# Mutating an antibody Fv against a DUF2553 family protein

How can an antibody grip a surface that mixes many charges with hydrophobic side chains and exposed backbone? On the DUF2553 family protein from Xylanibacillus composti, the site spans acid-rich helical segments and strands bearing acidic, basic and aromatic residues. Any polar group a binder covers gives up water and needs a partner in return.

All structures and binding effects described here are computed; none has been measured.

Target sequence: MQIHIEQASMERTEDKRFVGKVYVRVEGHKQPYEIIVDSKNMKDWGYALYFQRDSGPEEEIDALDAYIDEHEDVFERIVQAAKDAYQEGKERD

Starting Fv: VH: DVQLQESGPGLVKPSQSLSLTCSVTGYSISRHADWNWIRQFPGNKLEWMGYIIRRDDTSYNPSLKNRVSITRDTSKNQFFLKLNSVTAEDTARYYCTREESQHSYWGQGTLVTVSA VL: DIVMTQSQKFMSTSVGDRVSITCKASQNINNDLAWYQQKPGQSPKLLIYSASILNTGVPDRFTGSGSGTDFTLTINNMKSEDLADYFCQQYYSQPYTFGAGTKLELK

Predicted complex (target, then binder):
């Protein structure tokens, strides 16, 4: 499965959590996705997966979900995109 | 045909813990969606309490001052709310929800009254 | 916390009217805004997400507009079944927060 990271951002909430938003496109899938990544400590991450705007096929989002869950390197790449965006935001400020 | 149903005690005494169960049918709670608890106070004000997401990560509203925990049991297709040290101000209708961009599923809600 | 302000708690209206309900965010939330309808004895029902996209099954007399901080839900040709409470919700930043609601009532 080929996953393209289109955009990423991360904020630190008032209660000191890290919440990232990562927008991805999957080759051959009909609709793009939004992935929320969430952590207290920048080390242990959870995620939630959504269609970015319009609904796509349910089988496609289920396949992406299973792929991320099974491939730790893919998940780490998604998380790293959000971390990189956070550091870029801090350096400009 | 996704359905969520709240269950638990309708009456809780002050200083005790409130425990609720959300039973989910027609969809596996192990999937990618977020699984939320939301409450509605007398006067209709809505408050997001928190969620549990993939890899059992949780996030909670800071207004609850660490009194809240959300857990799940994927083998029963259920997720749970525990709210500690309740007061009369915690009297509300409690909803469990599944949120996805185009689809939002809410249980019917269960009223919990905190009274001596 | 991002505060969502619905400045009118009650709005009087008549069947056939065009009704606009406003919601203001205390900071930029891009388009991460949902509108919910709640009828007596029912749970909230999602009408609009991403500020302007109608949820499946919602009549096209409902429209959402706005971005950033100022958002509007408009009901064209108001029907008796549209008498309800309406809530906006931001999902831009945690904690996710709701407006206090606007109740539509008959004149």
């Amino acid at each position: 499965m080929q996953i393209h990271i289109e955009q990423a951002s991360m904020e630190r909430t008032e209660d000191k959590r890290f919440v990232g938003k990562v927008y991805v496109r999957v080759e051959g899938h009909k609709q793009p996705y939004e992935i929320i990544v969430d952590s207290k400590n920048m080390k242990d991450w959870g995620y939630a997966l959504y269609f970015q705007r319009d609904s796509g096929p349910e089988e496609e989002i289920d396949a992406l979900d299973a792929y991320i869950d099974e491939h730790e390197d893919v998940f780490e790449r998604i998380v790293q995109a959000a971390k990189d965006a956070y550091q870029e935001g801090k350096e400009r400020d | 045909d996704v359905q969520l149903q709240e269950s638990g005690p309708g009456l809780v005494k002050p200083s005790q813990s409130l425990s609720l169960t959300c039973s989910v049918t027609g969809y596996s709670i192990s999937r990618h969606a977020d699984w939320n608890w939301i409450r509605q106070f007398p006067g209709n004000k809505l408050e997001w309490m928190g969620y549990i997401i993939r890899r059992d990560d949780t996030s909670y509203n800071p207004s609850l001052k660490n009194r809240v925990s959300i857990t799940r049991d994927t083998s029963k297709n259920q997720f749970f709310l525990k709210l500690n040290s309740v007061t009369a101000e915690d009297t509300a209708r409690y909803y469990c929800t599944r949120e996805e961009s185009q689809h939002s599923y809410w249980g019917q809600g269960t009223l919990v009254t905190v009274s001596a | 916390d991002i505060v969502m302000t619905q400045s009118q708690k009650f709005m009087s209206t008549s069947v056939g009217d065009r009704v606009s309900i406003t919601c203001k965010a205390s900071q930029n939330i891009n388009n991460d805004l949902a509108w919910y309808q709640q009828k007596p004895g029912q749970s909230p029902k999602l009408l609009i997400y991403s500020a302007s996209i109608l949820n499946t099954g919602v009549p096209d007399r409902f429209t959402g507009s706005g971005s950033g901080t100022d958002f509007t839900l408009t009901i064209n040709n108001m029907k008796s079944e549209d008498l309800a409470d309406y809530f906006c919700q931001q999902y831009y930043s945690q904690p996710y927060t709701f407006g206090a609601g606007t109740k539509l009532e008959l004149k």

HC and LC mark the binder's heavy and light chains. Numbering is sequential along each chain, with no antibody scheme applied. Each trial modifies the working design, the best so far, and is compared with it.

## Trial 1: HC H32Y

Does HC H32Y make this Fv a better binder?

Result: No, it is predicted to be a far worse one. In CDR-H1, HC H32 hydrogen-bonds to the backbone of target L49 and rests against target L49, I61 and D65. Tyrosine may be too broad and rigid here, though the variant yields no reliable bound structure to check. Histidine stays.

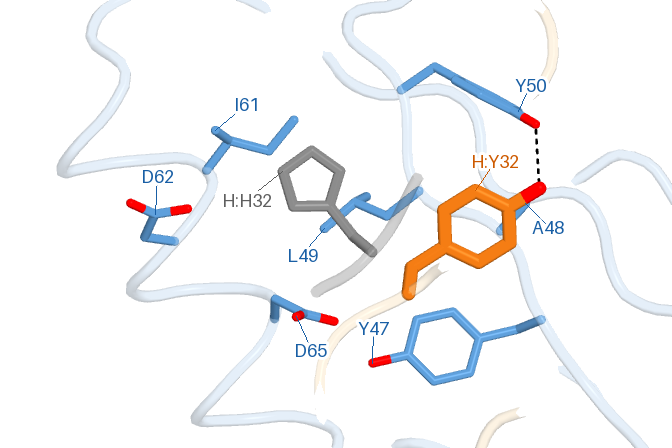
HC H32Y near target L49, I61 and D65, with the old side chain gray, the new one orange and target residues blue. The close-ups each come from a single predicted structure, whose polar contacts are dashed; only those that persist from model to model count as bonds in the text.

## Trial 2: LC D32Y

Would LC D32Y strengthen the grip on the target?

Result: Yes, it strengthens predicted binding. The CDR-L1 aspartate forms a salt bridge with target K21. Tyrosine instead lies against target K21 and E34 and hydrogen-bonds to target Y23 and E34. A ring with a polar tip probably suits this mixed-charge patch better. The mutation is kept.

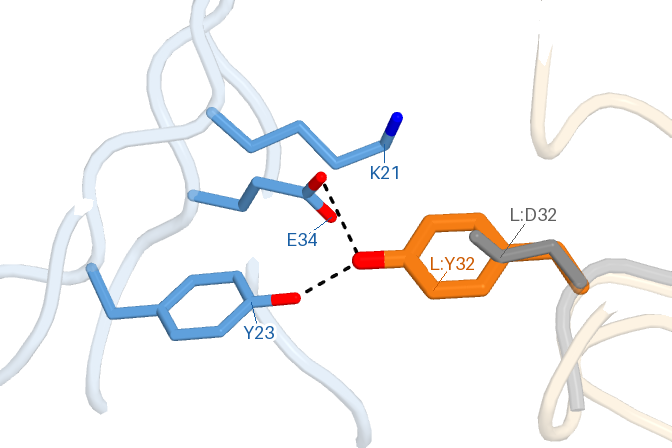
LC D32Y with target K21, Y23 and E34.

## Trial 3: HC H32R and HC D34I

Are HC H32R and HC D34I together favourable or unfavourable for binding?

Result: Favourable, by prediction. Arginine preserves the backbone pairing with target L49 and the surrounding packing, while adding salt bridges to target E58 and D62. Nearby in CDR-H1, isoleucine gives up aspartate's hydrogen bond to target Y50 but covers both target A48 and Y50. HC R55 loses contact with target Y47.

Charge pairing, hydrophobic burial or both could explain the gain. Both mutations carry forward.

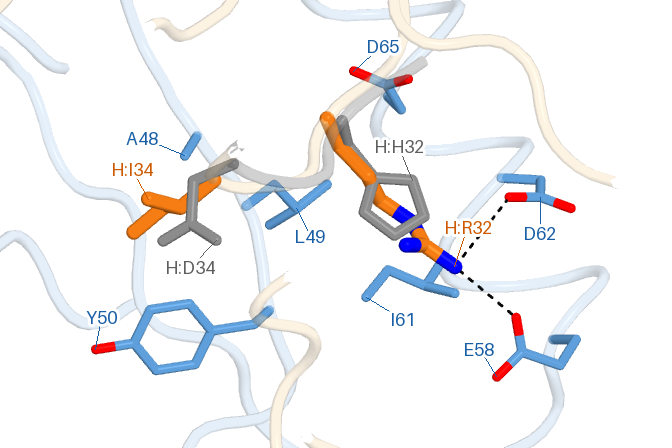
HC H32R and HC D34I with target A48, L49, Y50, E58 and D62.

## Trial 4: HC R55H and HC E100Y

If built, would a variant with HC R55H and HC E100Y beat the working design?

Result: Probably not; it is expected to fall short. In CDR-H2, histidine loses arginine's salt bridge to target E72 and its contact with target F75. In CDR-H3, tyrosine replaces a glutamate uncomfortably near target E58 and meets target L49, I61, D62 and D65. The Fv also docks differently, so this trial alone cannot assign blame. Neither mutation is kept.

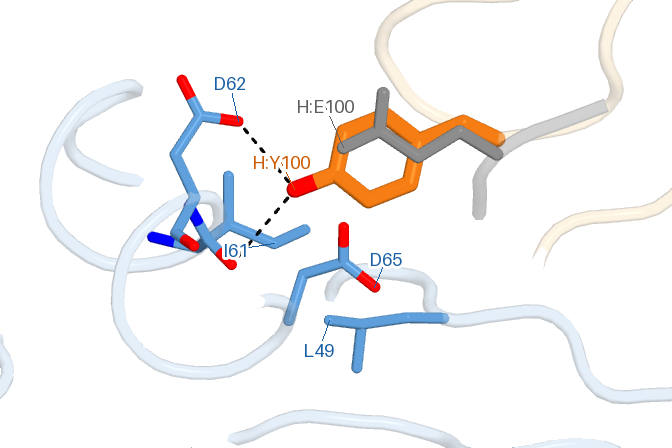
HC E100Y with target L49, I61, D62 and D65, the old binder overlaid on the new pose.

## Trial 5: HC D57A and HC H103D

What do HC D57A and HC H103D mean for binding?

Result: Greatly enhanced predicted binding. In CDR-H2, HC D57 pairs with target R17 but sits near the negative target D38. Alanine removes both charge interactions and still touches target D38 and G46. In CDR-H3, HC H103 only grazes target S55, and its replacement finds no stable partner.

Elsewhere, HC R55 gains a salt bridge to target D69, while HC S59 and LC S52 gain hydrogen bonds to target D38 and R53, respectively. Relief of repulsion is a plausible cause, but neither mutation is tested alone. Both are kept.

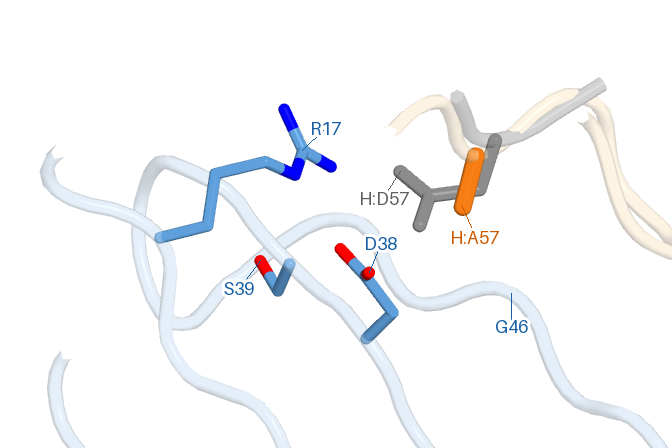
HC D57A with target R17, D38 and G46.

## Trial 6: LC N31D

Does LC N31D make the Fv a better binder?

Result: No, it is predicted to be about the same. The CDR-L1 asparagine brushes target R53, and aspartate forms a salt bridge with it. The attraction may only repay the cost of displacing water. Asparagine stays.

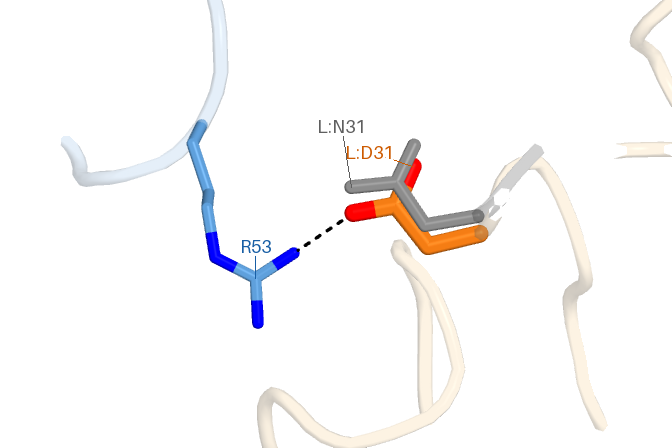
LC N31D beside target R53.

## Trial 7: HC Y60H

Would HC Y60H tighten the Fv's hold?

Result: No, modelled binding stays roughly where it was. Either ring at this CDR-H2 position makes only glancing contact with target D15, so there seems little to gain or lose. The working design is unchanged.

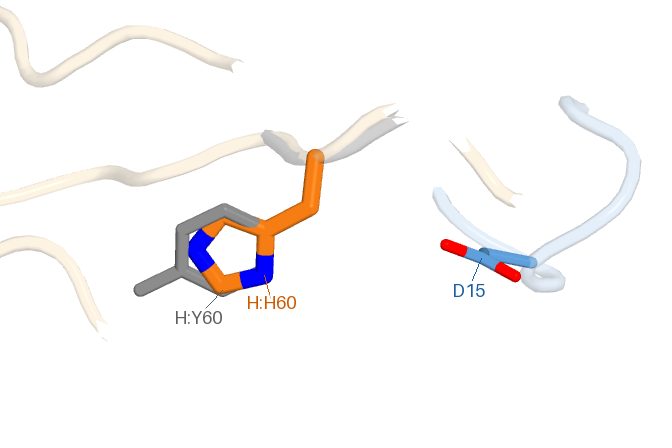
HC Y60H beside target D15.

## Trial 8: HC S101D

Is HC S101D favourable or unfavourable for binding?

Result: Unfavourable, as computed. The CDR-H3 serine nestles against target Y50 and F51 and hydrogen-bonds to the latter's backbone. Aspartate retains only the packing with target F51 and brings negative charge near target E58. These costs apparently outweigh a new hydrogen bond from the LC S50 backbone to target R53. Serine stays.

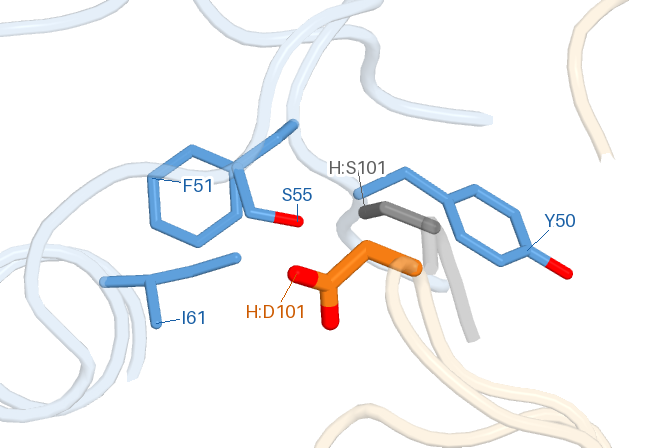
HC S101D with target Y50, F51, S55 and I61.

## Trial 9: LC Y32N and LC S50T

Would an Fv made with LC Y32N and LC S50T outdo the working design?

Result: Probably not; its predicted binding is weaker. Asparagine scarcely reaches target K21 and loses tyrosine's hydrogen bonds to target Y23 and E34. In CDR-L2, serine and threonine both merely skim target R53. Losing the ring is the likelier cause, though the pair is not separated. Both mutations are dropped.

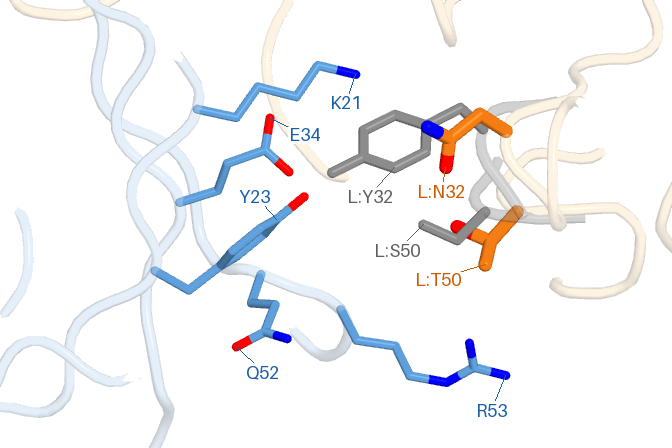
LC Y32N and LC S50T with target K21, Y23, E34, Q52 and R53.

## Trial 10: HC E100Y

What is the binding consequence of HC E100Y alone?

Result: Enhanced binding is predicted. The glutamate near target E58 gives way to a tyrosine that hydrogen-bonds to target E34 and lies against target E34, I36 and Y50. Replacing repulsion with packing probably helps. Neighbours adjust too: HC I34 and HC Q102 add contacts with target Y50, while HC R32 loses its salt bridge to target D62. The mutation is kept.

This suggests that HC R55H is the liability in trial 4, although the pose and the working design differ there.

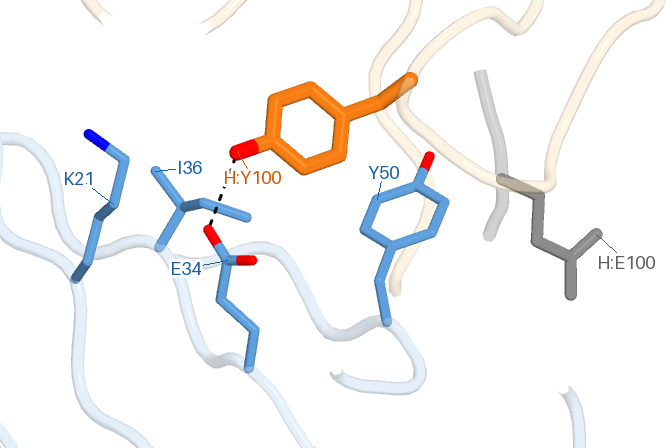
HC E100Y with target E34, I36 and Y50, the old binder overlaid on the new pose.

## Trial 11: LC Q94V

Does LC Q94V improve the binder?

Result: No, the prediction hardly changes. Glutamine and valine both rest on target T13, suggesting that this CDR-L3 contact needs no amide. Added packing by HC I53 and HC A57 brings no clear benefit. Glutamine stays.

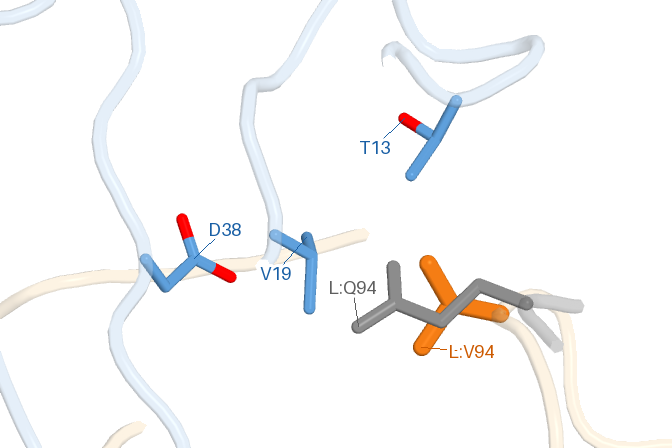
LC Q94V with target T13, V19 and D38.

## Trial 12: HC Y51N

Would HC Y51N strengthen the grip?

Result: No, it greatly weakens the predicted grip. The CDR-H2 tyrosine presses against target D38 and hydrogen-bonds to it. Asparagine may be too short to do the same, but the variant cannot be placed reliably on the target, so the cause is uncertain. Tyrosine stays.

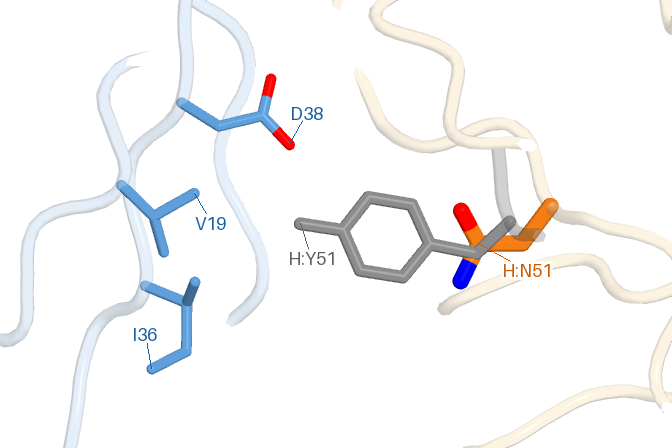
HC Y51N with target V19, I36 and D38.

## Trial 13: HC T58A and LC Y92K

Is the combination of HC T58A and LC Y92K favourable or unfavourable?

Result: Neither; it looks neutral in the model. HC position 58 in CDR-H2 and LC position 92 in CDR-L3 hydrogen-bond to target R17 and K21, respectively. Both use their backbone, which probably explains why they tolerate new side chains. Neither mutation is adopted.

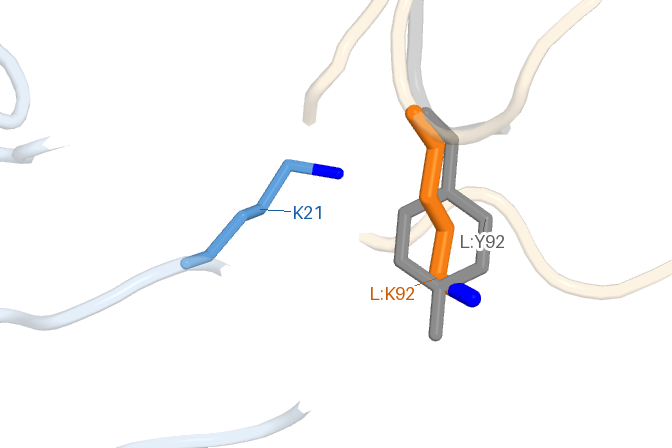
LC Y92K beside target K21.

## Trial 14: HC I34L and HC I53N

If built, would the variant with HC I34L and HC I53N beat the working design?

Result: Probably not; it is predicted to fall far short. HC I34 covers target A48 and Y50, while HC I53 in CDR-H2 covers target G46 and Y47. Altered branching at one position or added polarity at the other could disturb this packing, but no dependable bound structure emerges to distinguish them. Both isoleucines stay.

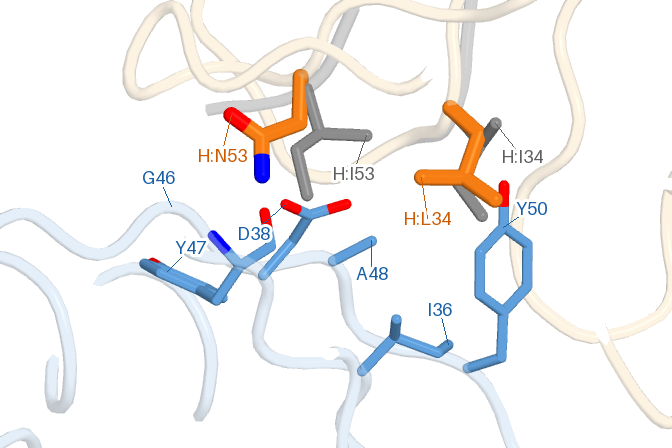
HC I34L and HC I53N with target G46, Y47, A48 and Y50, the variant overlaid on the earlier design's pose.

## Trial 15: HC I53V

What does HC I53V do to binding?

Result: Predicted binding is essentially unaltered. Valine touches target G46 and Y47 just as isoleucine does, so a smaller branched hydrophobic residue appears sufficient. The working design keeps isoleucine.

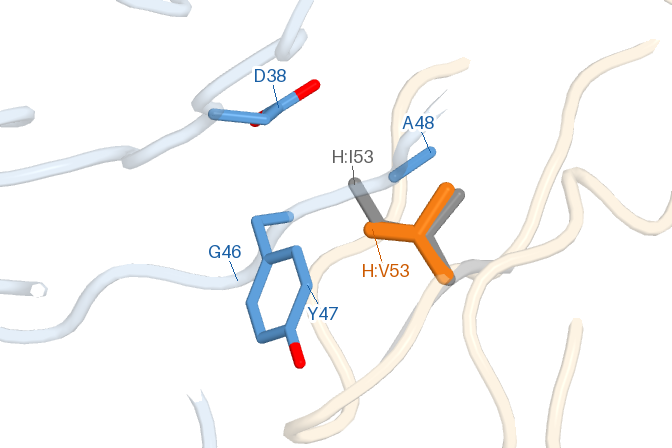
HC I53V with target G46, Y47 and A48.

## Trial 16: LC I53Y

Does LC I53Y make a better binder?

Result: No, it is computed to be much the same. Both side chains at this CDR-L2 position lean on target R53 and D54, and the ring finds no new partner. A hydrogen bond gained between LC Y49 and the target R53 backbone makes no evident difference. Isoleucine stays.

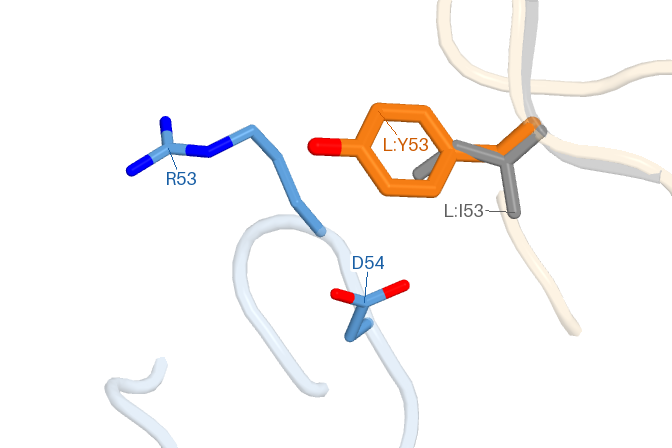
LC I53Y with target R53 and D54.

## Trial 17: HC Y51R and HC R54V

Would HC Y51R and HC R54V strengthen the hold on the target?

Result: No, together these CDR-H2 mutations weaken modelled binding. The new arginine forms a salt bridge with target D38, though HC S59 loses its hydrogen bond there. Valine maintains backbone pairing with target Y47 but forfeits HC R54's salt bridges to target D65 and D69. HC R55 also lets go of target D69.

These losses may outweigh the gains, which include new CDR-H1 salt bridges, but either mutation could contribute. Neither is kept.

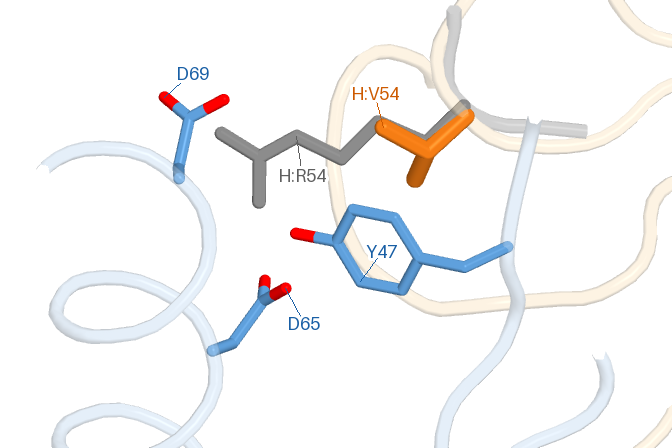
HC R54V with target Y47, D65 and D69.

## The final design

The best design combines LC D32Y with HC H32R, D34I, D57A, E100Y and H103D. It is predicted to bind far better than the starting Fv, and its interface is modelled with confidence.

Final Fv: VH: DVQLQESGPGLVKPSQSLSLTCSVTGYSISRRAIWNWIRQFPGNKLEWMGYIIRRDATSYNPSLKNRVSITRDTSKNQFFLKLNSVTAEDTARYYCTREYSQDSYWGQGTLVTVSA VL: DIVMTQSQKFMSTSVGDRVSITCKASQNINNYLAWYQQKPGQSPKLLIYSASILNTGVPDRFTGSGSGTDFTLTINNMKSEDLADYFCQQYYSQPYTFGAGTKLELK

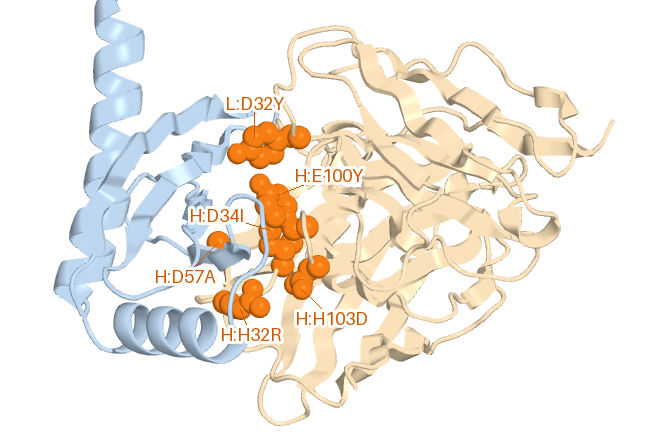
The whole final complex, with the target pale blue, the binder pale orange and side chains that differ from the start as orange spheres.

## What this target wants from a binder

The predictions favour positive charge along the acidic helical surface. Arginines at HC 32, 54 and 55 collectively pair with target E58, D65, D69 and E72, and the first two also pair backbones with target L49 and Y47.

Over the strands, they favour branched hydrophobic residues and tyrosines: isoleucine at HC 34, isoleucine or valine at HC 53, and tyrosine at HC 51, HC 100 and LC 32, where it supplies both packing and hydrogen bonding. A small neutral residue appears to suit HC 57, although the evidence there, as at HC 34, 54 and 55, comes from paired mutations.

They disfavour tyrosine at HC 32, shrinking the strand-facing tyrosines to asparagine, and placing acids near target E58 or, probably, target D38. Acids can fit elsewhere: HC D103 hydrogen-bonds to target Y50 in the final model. Changing side chains that graze the target, or whose residues engage it only through backbone, generally offers little predicted gain.